An acidic protein surface poses a particular problem for a binder. Its carboxylates are well solvated and costly to bury without a polar partner, while the hydrocarbon groups lying among them call for close nonpolar packing. The target here, a DUF4268 domain-containing protein from Flavobacteriales, presented such a mixture of aspartate, glutamate, isoleucine and phenylalanine, and the binder was a 118-residue nanobody (VHH). All structures and binding outcomes reported here were computed, and none was measured.

Target sequence: MWLEEFKDWIIVNYPILKEDIRQSPREIAKQSIVIDFENDFEIKRFTVWDDFSCVYESIIIETEKINVLKRQEFKSIEELKVIFDYFYNN

Starting nanobody sequence: QVQLVESGGGLVQAGGSLRLSCAASRSNFRLFSMGWYRQAPGKQRELVADIFRRGRTNYADSVKGRFTIARDNAKNTAYLQMNSLKPEDTAVYYCNALVLEDRLERLWGQGTQVTVSS

This is the structural model for those sequences.
């Protein structure tokens, strides 16, 4: 339920990402959402699971090297939104 | 797995034109870039041109103004229009793509011979 609320929040606040959201099949016990996006220099992936954890990673396009790879836990959807906003803009 | 299907090479006289095509074999992935590298006998492989899914392009200095890369995202296909060809453009041209599924991968086609006669 709150994963769906987060997806809806992304669509409202980041409409360019609407077609870049992938959700796990319903039959998988650990539900997740994956969002892939890029700027001119990096490809980025944000993954969030229904266990209140997320992983965000970025790869420099030119070198194909990892720039960021971090796992983080959160306690609320509001905290998740802050994590995503920071990752998207940085 | 994603595979690259190349076409369009051949033999052409100097000053002529060729159009290369490269299609990715399926669509359930992020195809961030497509492009071509080339390798002449005895030389290292070099970037010719690439294009990212939102339109950014890069060209080698040696082909700027003569080659144009374009991309049809609906068909997962890139096209390299090569005009004003010179004997120095003779090489094997390799389609290349930057793809993200589980991880970021760079994929390569089998290569297409382009021969420019004087």
């Amino acid at each position: 339920m709150w994963l769906e609320e987060f997806k809806d929040w992304i669509i409202v606040n980041y409409p360019i990402l609407k077609e870049d959201i992938r959700q796990s099949p319903r039959e998988i016990a650990k539900q997740s959402i994956v969002i892939d996006f890029e700027n001119d220099f990096e490809i980025k992936r944000f993954t969030v699971w229904d266990d209140f954890s997320c992983v965000y990673e970025s790869i420099i396009i030119e070198t194909e090297k990892i720039n960021v790879l971090k796992r983080q836990e959160f306690k609320s959807i509001e905290e998740l939104k802050v994590i995503f906003d920071y990752f998207y803009n940085n | 797995q994603v595979q690259l299907v190349e076409s369009g090479g051949g033999l052409v006289q100097a000053g002529g034109s060729l159009r290369l095509s490269c299609a990715a074999s399926r669509s359930n992935f992020r195809l961030f870039s497509m492009g071509w590298y080339r390798q002449a006998p005895g030389k290292q492989r070099e970037l010719v041109a690439d294009i990212f899914r939102r339109g950014r392009t890069n060209y080698a200095d040696s082909v700027k103004g003569r080659f144009t890369i374009a991309r049809d995202n609906a068909k997962n296909t890139a096209y390299l229009q090569m005009n004003s060809l010179k004997p120095e453009d003779t090489a094997v041209y390799y389609c290349n793509a930057l793809v993200l599924e589980d991880r970021l991968e760079r994929l390569w086609g089998q290569g297409t011979q382009v021969t420019v006669s004087s």

Residues were numbered sequentially along each chain, without an antibody numbering scheme. Edited positions always belonged to the binder. Each mutant was made from the best design so far, called the working design, and was compared with it. The starting nanobody could not be placed on the target with confidence, so no contacts could be assigned to its residues.

The first mutant combined F32V in CDR1 with E101L in CDR3, shrinking an aromatic side chain and removing a negative charge. Predicted binding went down, and the edits were discarded. The mutant also lacked a reliable placement, so no contact could explain the decline.

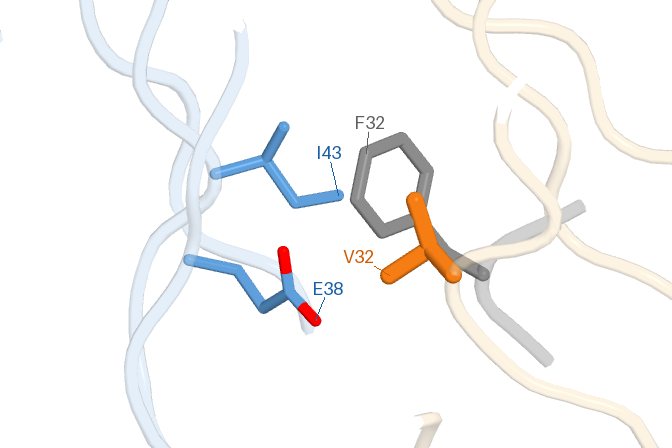
F32V is shown near target E38 and I43, with the old side chain gray, the new one orange and target residues blue, as in the other close-ups. These views use one predicted model apiece and draw its polar contacts as dashes; only those that persist from model to model count as bonds in the text.

R30K exchanged a CDR1 guanidinium group, which had no assigned partner, for an amine of the same charge. The binder was predicted to bind about equally well with this edit, which was not kept. Its position on the target remained uncertain.

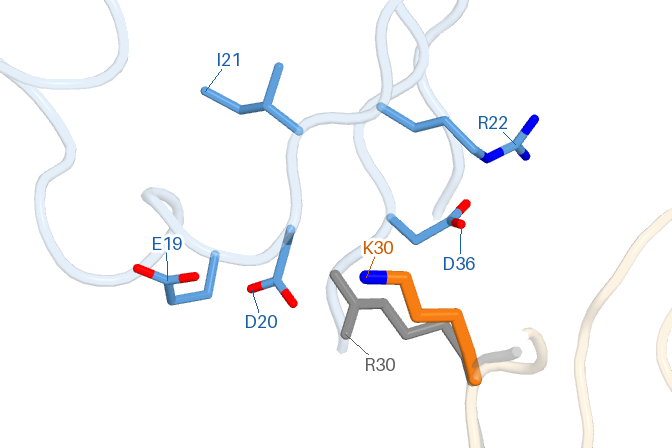
R30K is shown with target E19, D20, I21, R22 and D36.

F32W and E101D enlarged the CDR1 ring and shortened the CDR3 acid, again at positions without defined contacts. The affinity prediction marked the pair as a loss, and it was dropped. No dependable complex emerged, and the two effects could not be separated.

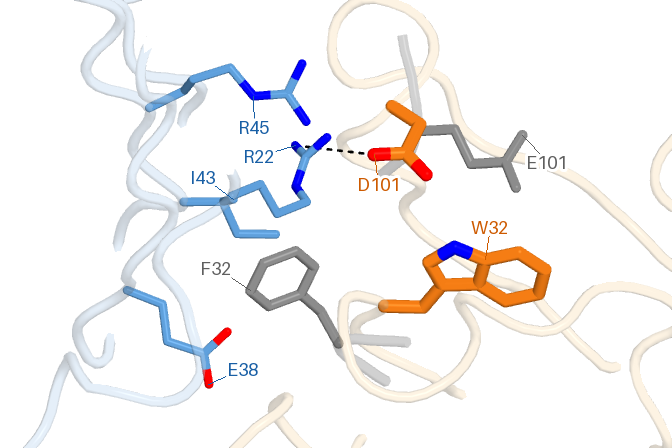
F32W and E101D are shown with target R22, E38, I43 and R45.

The next mutant carried R56K in CDR2 with L100Y and L104Y in CDR3, where phenol rings replaced leucines whose partners were unknown. Modelled binding fell, and the starting sequence was retained. The binding geometry stayed unresolved and offered no explanation.

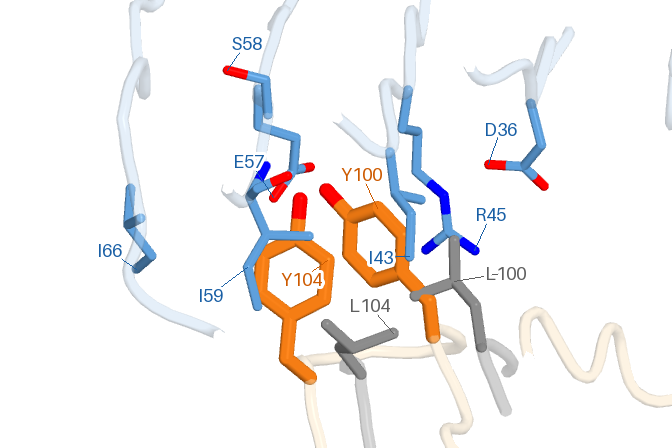
L100Y and L104Y are shown with target residues including I43, R45, E57 and I59.

R53K and L104R kept a positive charge in CDR2 and added one to CDR3, neither old residue having an assigned contact. With these edits the binder was expected to bind worse, and they were set aside. Extra positive charge might seem suited to an acidic target, but in this combination it yielded no credible placement.

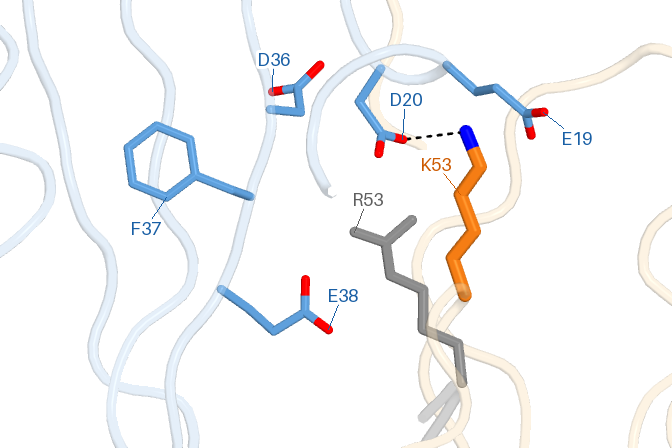
R53K is shown with target E19, D20, D36, F37 and E38.

R54K in CDR2 was combined with L98N and L104T, which made two CDR3 leucines polar. None of the old residues had an established partner. Predicted affinity was lower, and the mutant was rejected. Its orientation was still uncertain, so the loss could not be traced to a contact.

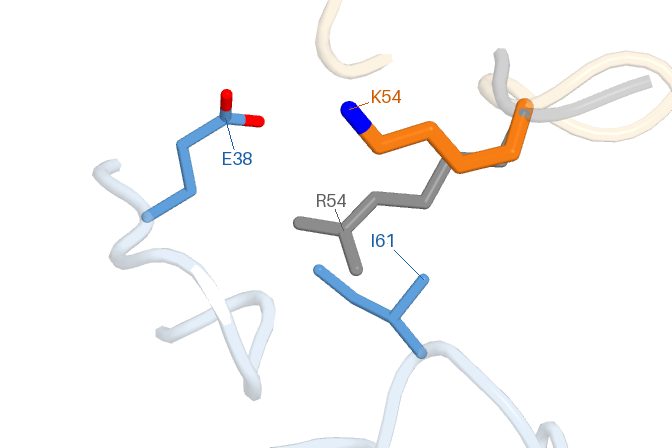
R54K is shown near target E38 and I61, with the old binder overlaid on the new pose.

F32K and L98R put cationic side chains at two hydrophobic positions that had no defined contacts. Computed binding declined, and neither edit was carried forward. Once more there was no trustworthy interface to interpret.

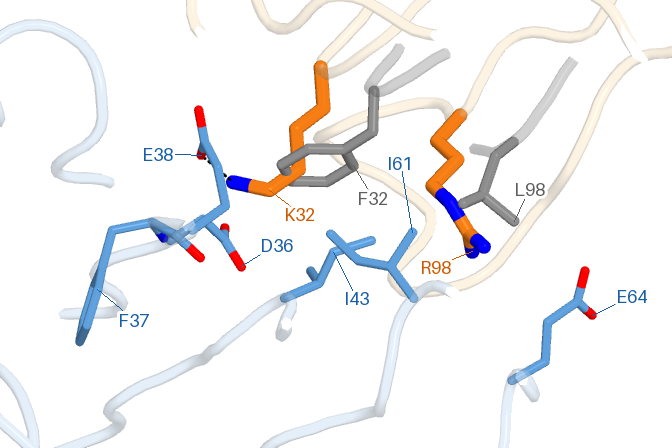
F32K and L98R are shown with target residues including D36, E38, I43 and E64.

F32R placed a positive charge at the same CDR1 position, this time alone. The prediction was that the binder would bind about as well as before, and F32 was kept. Since neither version had a settled placement, the tie said little about what a formed interface would tolerate.

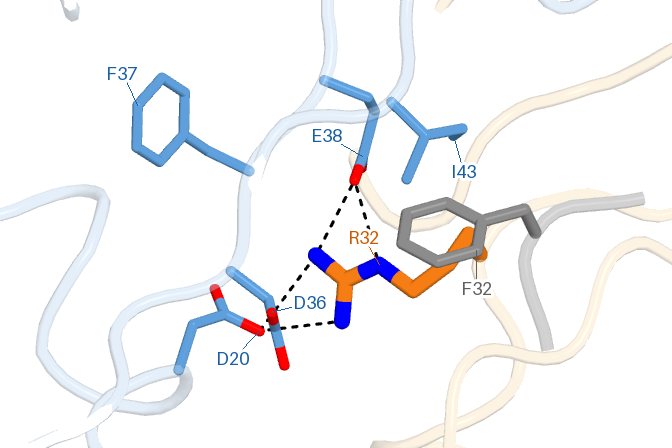
F32R is shown with target D20, D36, F37, E38 and I43.

F52W replaced a CDR2 phenyl ring, so far without assigned contacts, with the larger indole. Predicted affinity rose sharply, and this mutant became the working design. The nanobody now adopted a well-defined pose, in which W52 packed against target E38, I43 and I61. The broad indole probably spanned the two isoleucines and the aliphatic part of the glutamate more fully than phenylalanine could, anchoring the loop. As the only edit, it could be credited with the gain.

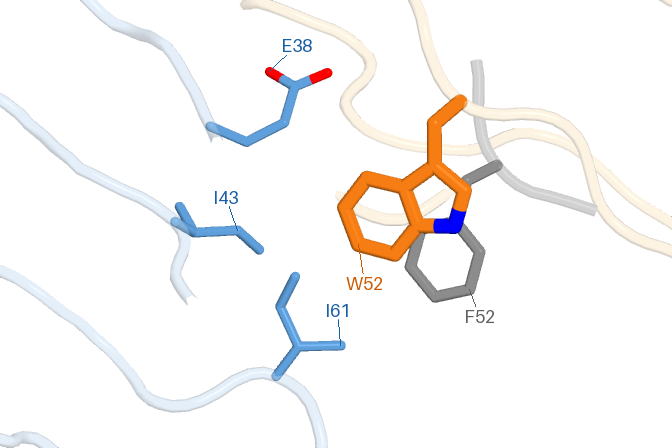
F52W is shown with target E38, I43 and I61.

R30Y, R53H and E101R were then introduced together. Binder R30 had formed salt bridges with target D20 and E38 and rested against D36, R53 had paired with D20, and E101 had made a backbone hydrogen bond with target R45. Modelled binding went up, and all three edits entered the working design.

Y30 packed against target D20, D36, F37 and E38 and hydrogen-bonded to E38. H53 made a backbone hydrogen bond with E38, while R101 preserved the backbone bond with R45. Elsewhere in the binder, R54 gained packing and a backbone hydrogen bond with E38, whereas F29 lost contact with target R22 and F32 with target F37. Closer packing around E38 may have outweighed the lost salt bridges, and the charge reversal at 101 may have suited the acidic target, but no single edit could be credited.

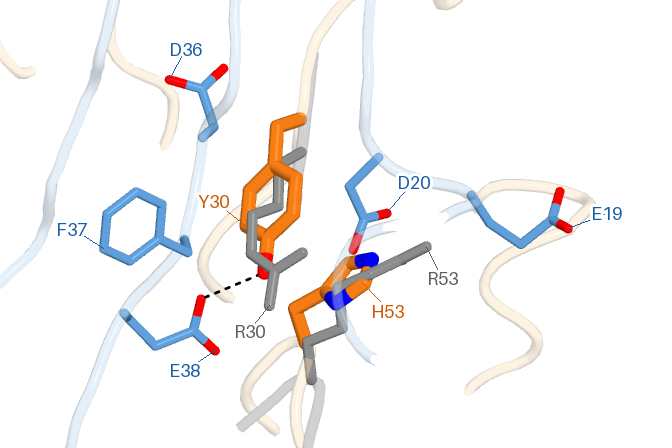
R30Y and R53H are shown with target E19, D20, D36, F37 and E38.

L100E and L104N made two CDR3 side chains polar. L100 had packed against target R45 and I59 and made a backbone hydrogen bond with R45, and L104 had lain against I43 and E64. The binder was predicted to bind far worse with this pair, which was discarded. It no longer held a defined pose. Loss of nonpolar cover over the target isoleucines was a plausible cause, although the share of each edit was unknown.

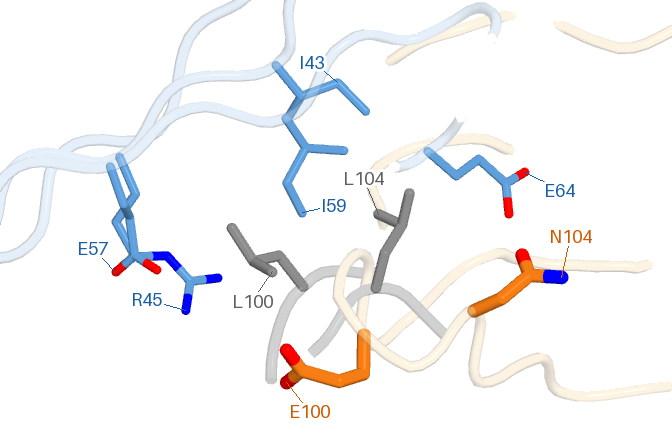
L100E and L104N are shown with target I43, R45, E57, I59 and E64.

L100F replaced the same leucine, seated on target R45 and I59, with a larger hydrophobic residue. The affinity prediction showed a large drop, and L100 was retained. F100 kept the leucine's contacts and also reached target E57, so the contacts alone did not explain the loss. A rigid ring may have fitted less well than a branched aliphatic chain, which would be consistent with the declines in the mutants containing Y100 or E100.

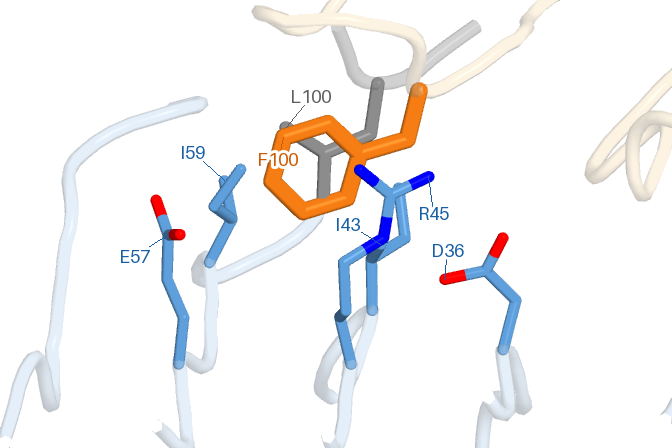
L100F is shown with target D36, I43, R45, E57 and I59.

R54M and D102N each removed a charge. R54 had packed against target I16 and E38 and made a backbone hydrogen bond with E38, whereas D102 in CDR3 had no persistent target contact. Predicted binding improved, and both edits were adopted into the working design. M54 kept the arginine's contacts and added packing against target F37, while N102 still had no stable partner. A flexible nonpolar chain probably suited I16 and F37, although removing a carboxylate near an acidic protein could also have helped.

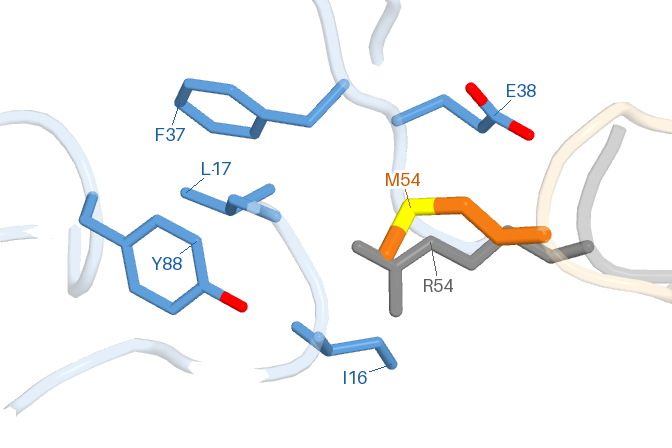
R54M is shown with target I16, L17, F37, E38 and Y88.

The next mutant combined M54A, R56H and L100E. M54 had rested on target I16, F37 and E38, R56 had packed against D40 and formed a salt bridge with it, and L100 had covered R45 and I59. With these edits the binder was expected to bind much more weakly, and the working design was unchanged. A reliable placement was lost. Nonpolar packing in two loops and an ion pair had been put at risk together, and any of these could have been responsible.

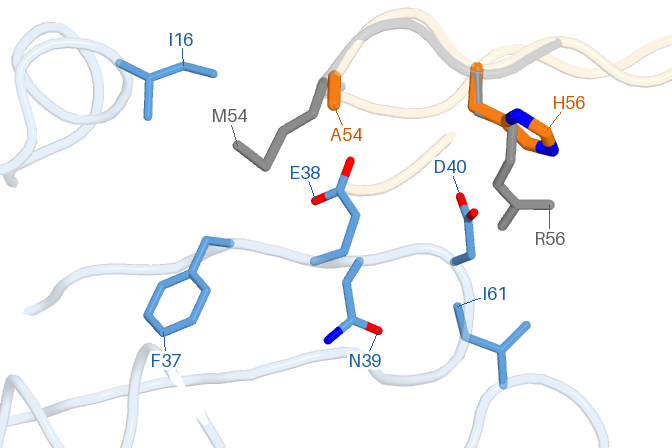
M54A and R56H are overlaid on the earlier design's pose, with target residues including I16, F37, E38 and D40.

F32H, L104V and R106G altered CDR1 and CDR3. F32 had packed against target D36, E38 and I43, L104 had contacted I43, I59 and E64, and R106 had only grazed E64. Computed affinity fell steeply, and the edits were rejected. The complex could no longer be modelled with confidence. A more polar ring and a shorter aliphatic chain may both have weakened packing around I43, and the glycine may have loosened the loop.

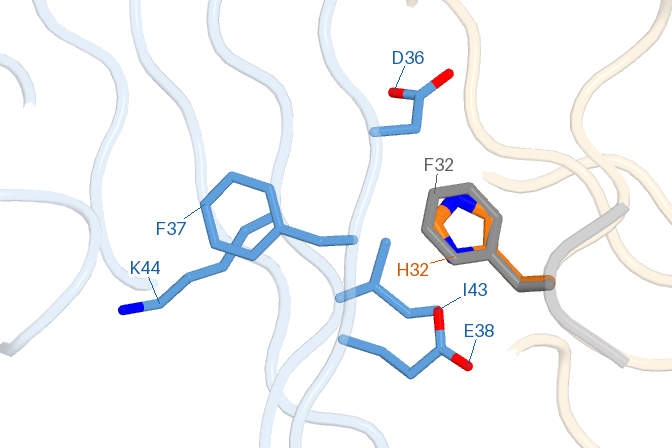
F32H is overlaid on the earlier design's pose, with target D36, F37, E38, I43 and K44.

L98W greatly enlarged a CDR3 side chain that had packed against target I43. Modelled binding dropped sharply, and the leucine was kept. The mutant had no well-defined pose. Binder F32, W52 and L104 already converged on I43, so there was probably no room for another indole.

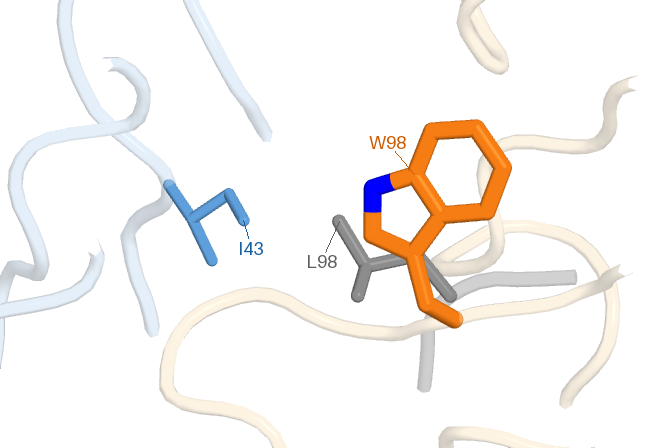
L98W is overlaid on the earlier design's pose beside target I43.

Y30K was paired with L98I. Y30 had lain against target D20, D36 and F37 and hydrogen-bonded to E38, while L98 had contacted I43. The prediction was that the binder would bind far worse, and neither edit was retained. K30 packed against D20 and formed a salt bridge with it but lost the tyrosine's other contacts. I98 only brushed I43, and binder F32 regained contact with target F37. The new ion pair apparently did not compensate for the lost ring contacts, the looser fit of the β-branched isoleucine, or both.

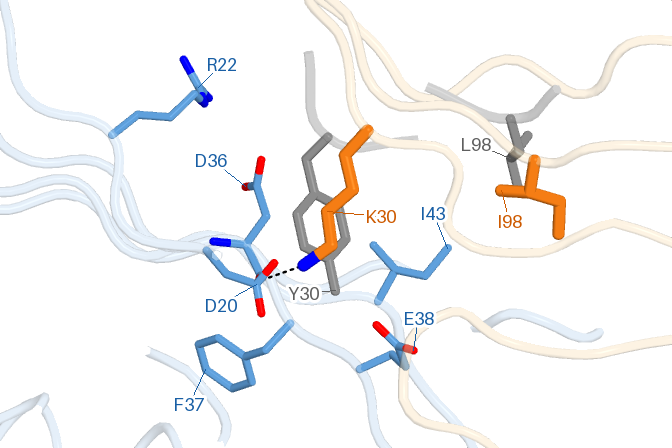
Y30K and L98I are shown with target D20, R22, D36, F37, E38 and I43.

M54H substituted an imidazole for the methionine that had packed against target I16, F37 and E38 and made a backbone hydrogen bond with E38. Predicted affinity was lower, and M54 was kept. H54 retained the E38 contacts and added a hydrogen bond to that residue, and binder N28 gained a backbone hydrogen bond with target R22, but packing on I16 and F37 disappeared. Reaching these nonpolar residues therefore seemed more valuable than the added polar bonds, in line with the gain in the mutant that introduced M54.

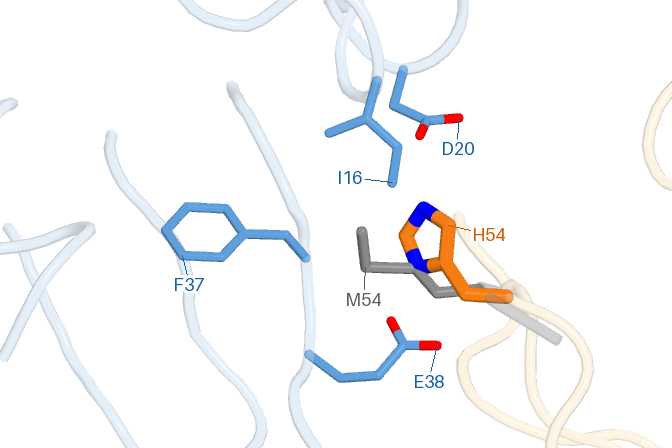
M54H is shown with target I16, D20, F37 and E38.

N28F and F32L added one ring to CDR1 and removed another. N28 had made only marginal contact with target R22, whereas F32 had packed against D36, E38 and I43. Computed binding went down substantially, and the pair was discarded. The binder's placement became uncertain. Leucine may have covered that surface less well than a flat ring, but disruption of the loop by F28 could not be excluded.

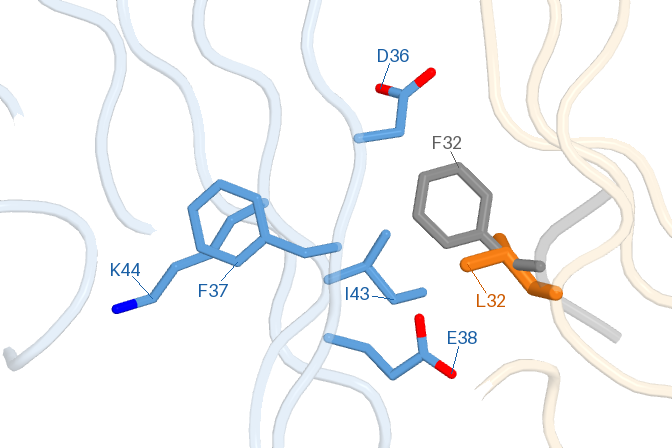
F32L is shown with target D36, F37, E38, I43 and K44.

The best design overall was the working design carrying R30Y, F52W, R53H, R54M, E101R and D102N. It had a confidently modelled interface and was predicted to bind far better than the starting nanobody.

Final nanobody sequence: QVQLVESGGGLVQAGGSLRLSCAASRSNFYLFSMGWYRQAPGKQRELVADIWHMGRTNYADSVKGRFTIARDNAKNTAYLQMNSLKPEDTAVYYCNALVLRNRLERLWGQGTQVTVSS

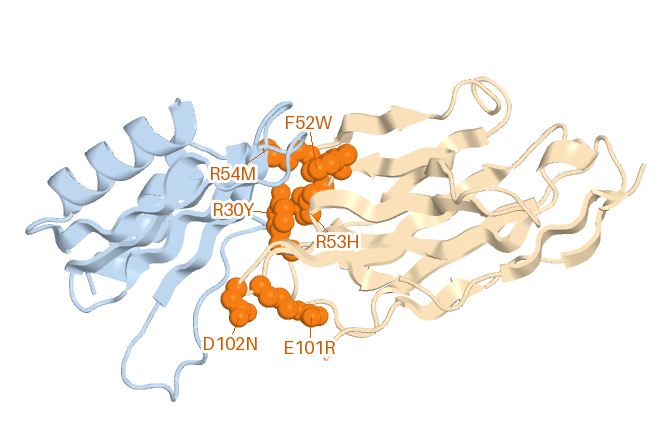
The whole final complex is shown with the target pale blue, the binder pale orange and the side chains that differ from the start as orange spheres.

The predictions favored a binder that covered the target strands around E38 and I43 with well-fitted aromatic and aliphatic side chains. Tryptophan at binder position 52, against target E38, I43 and I61, had the clearest support. The preferred design also had tyrosine at 30 over D20, D36 and F37 with a hydrogen bond to E38, phenylalanine at 32 over D36, E38 and I43, and a long nonpolar methionine at 54 reaching I16 and F37. In CDR3, leucines at 98, 100 and 104 together covered I43, I59 and parts of R45 and E64. Polar contacts completed the interface: binder H53 hydrogen-bonded to target D20, R56 paired with D40, and positions 53 and 54 made backbone hydrogen bonds with E38, as did 100 and 101 with R45.

The predictions disfavored a bulky ring at 98 or 100 and histidine at 54, each tested alone. With less certainty, because the edits came in groups, they also disfavored polar or shorter replacements for the CDR3 leucines and loss of the tyrosine or phenylalanine in CDR1. Despite the target's acidity, a new salt bridge or hydrogen bond did not improve predicted binding when it came at the expense of close packing.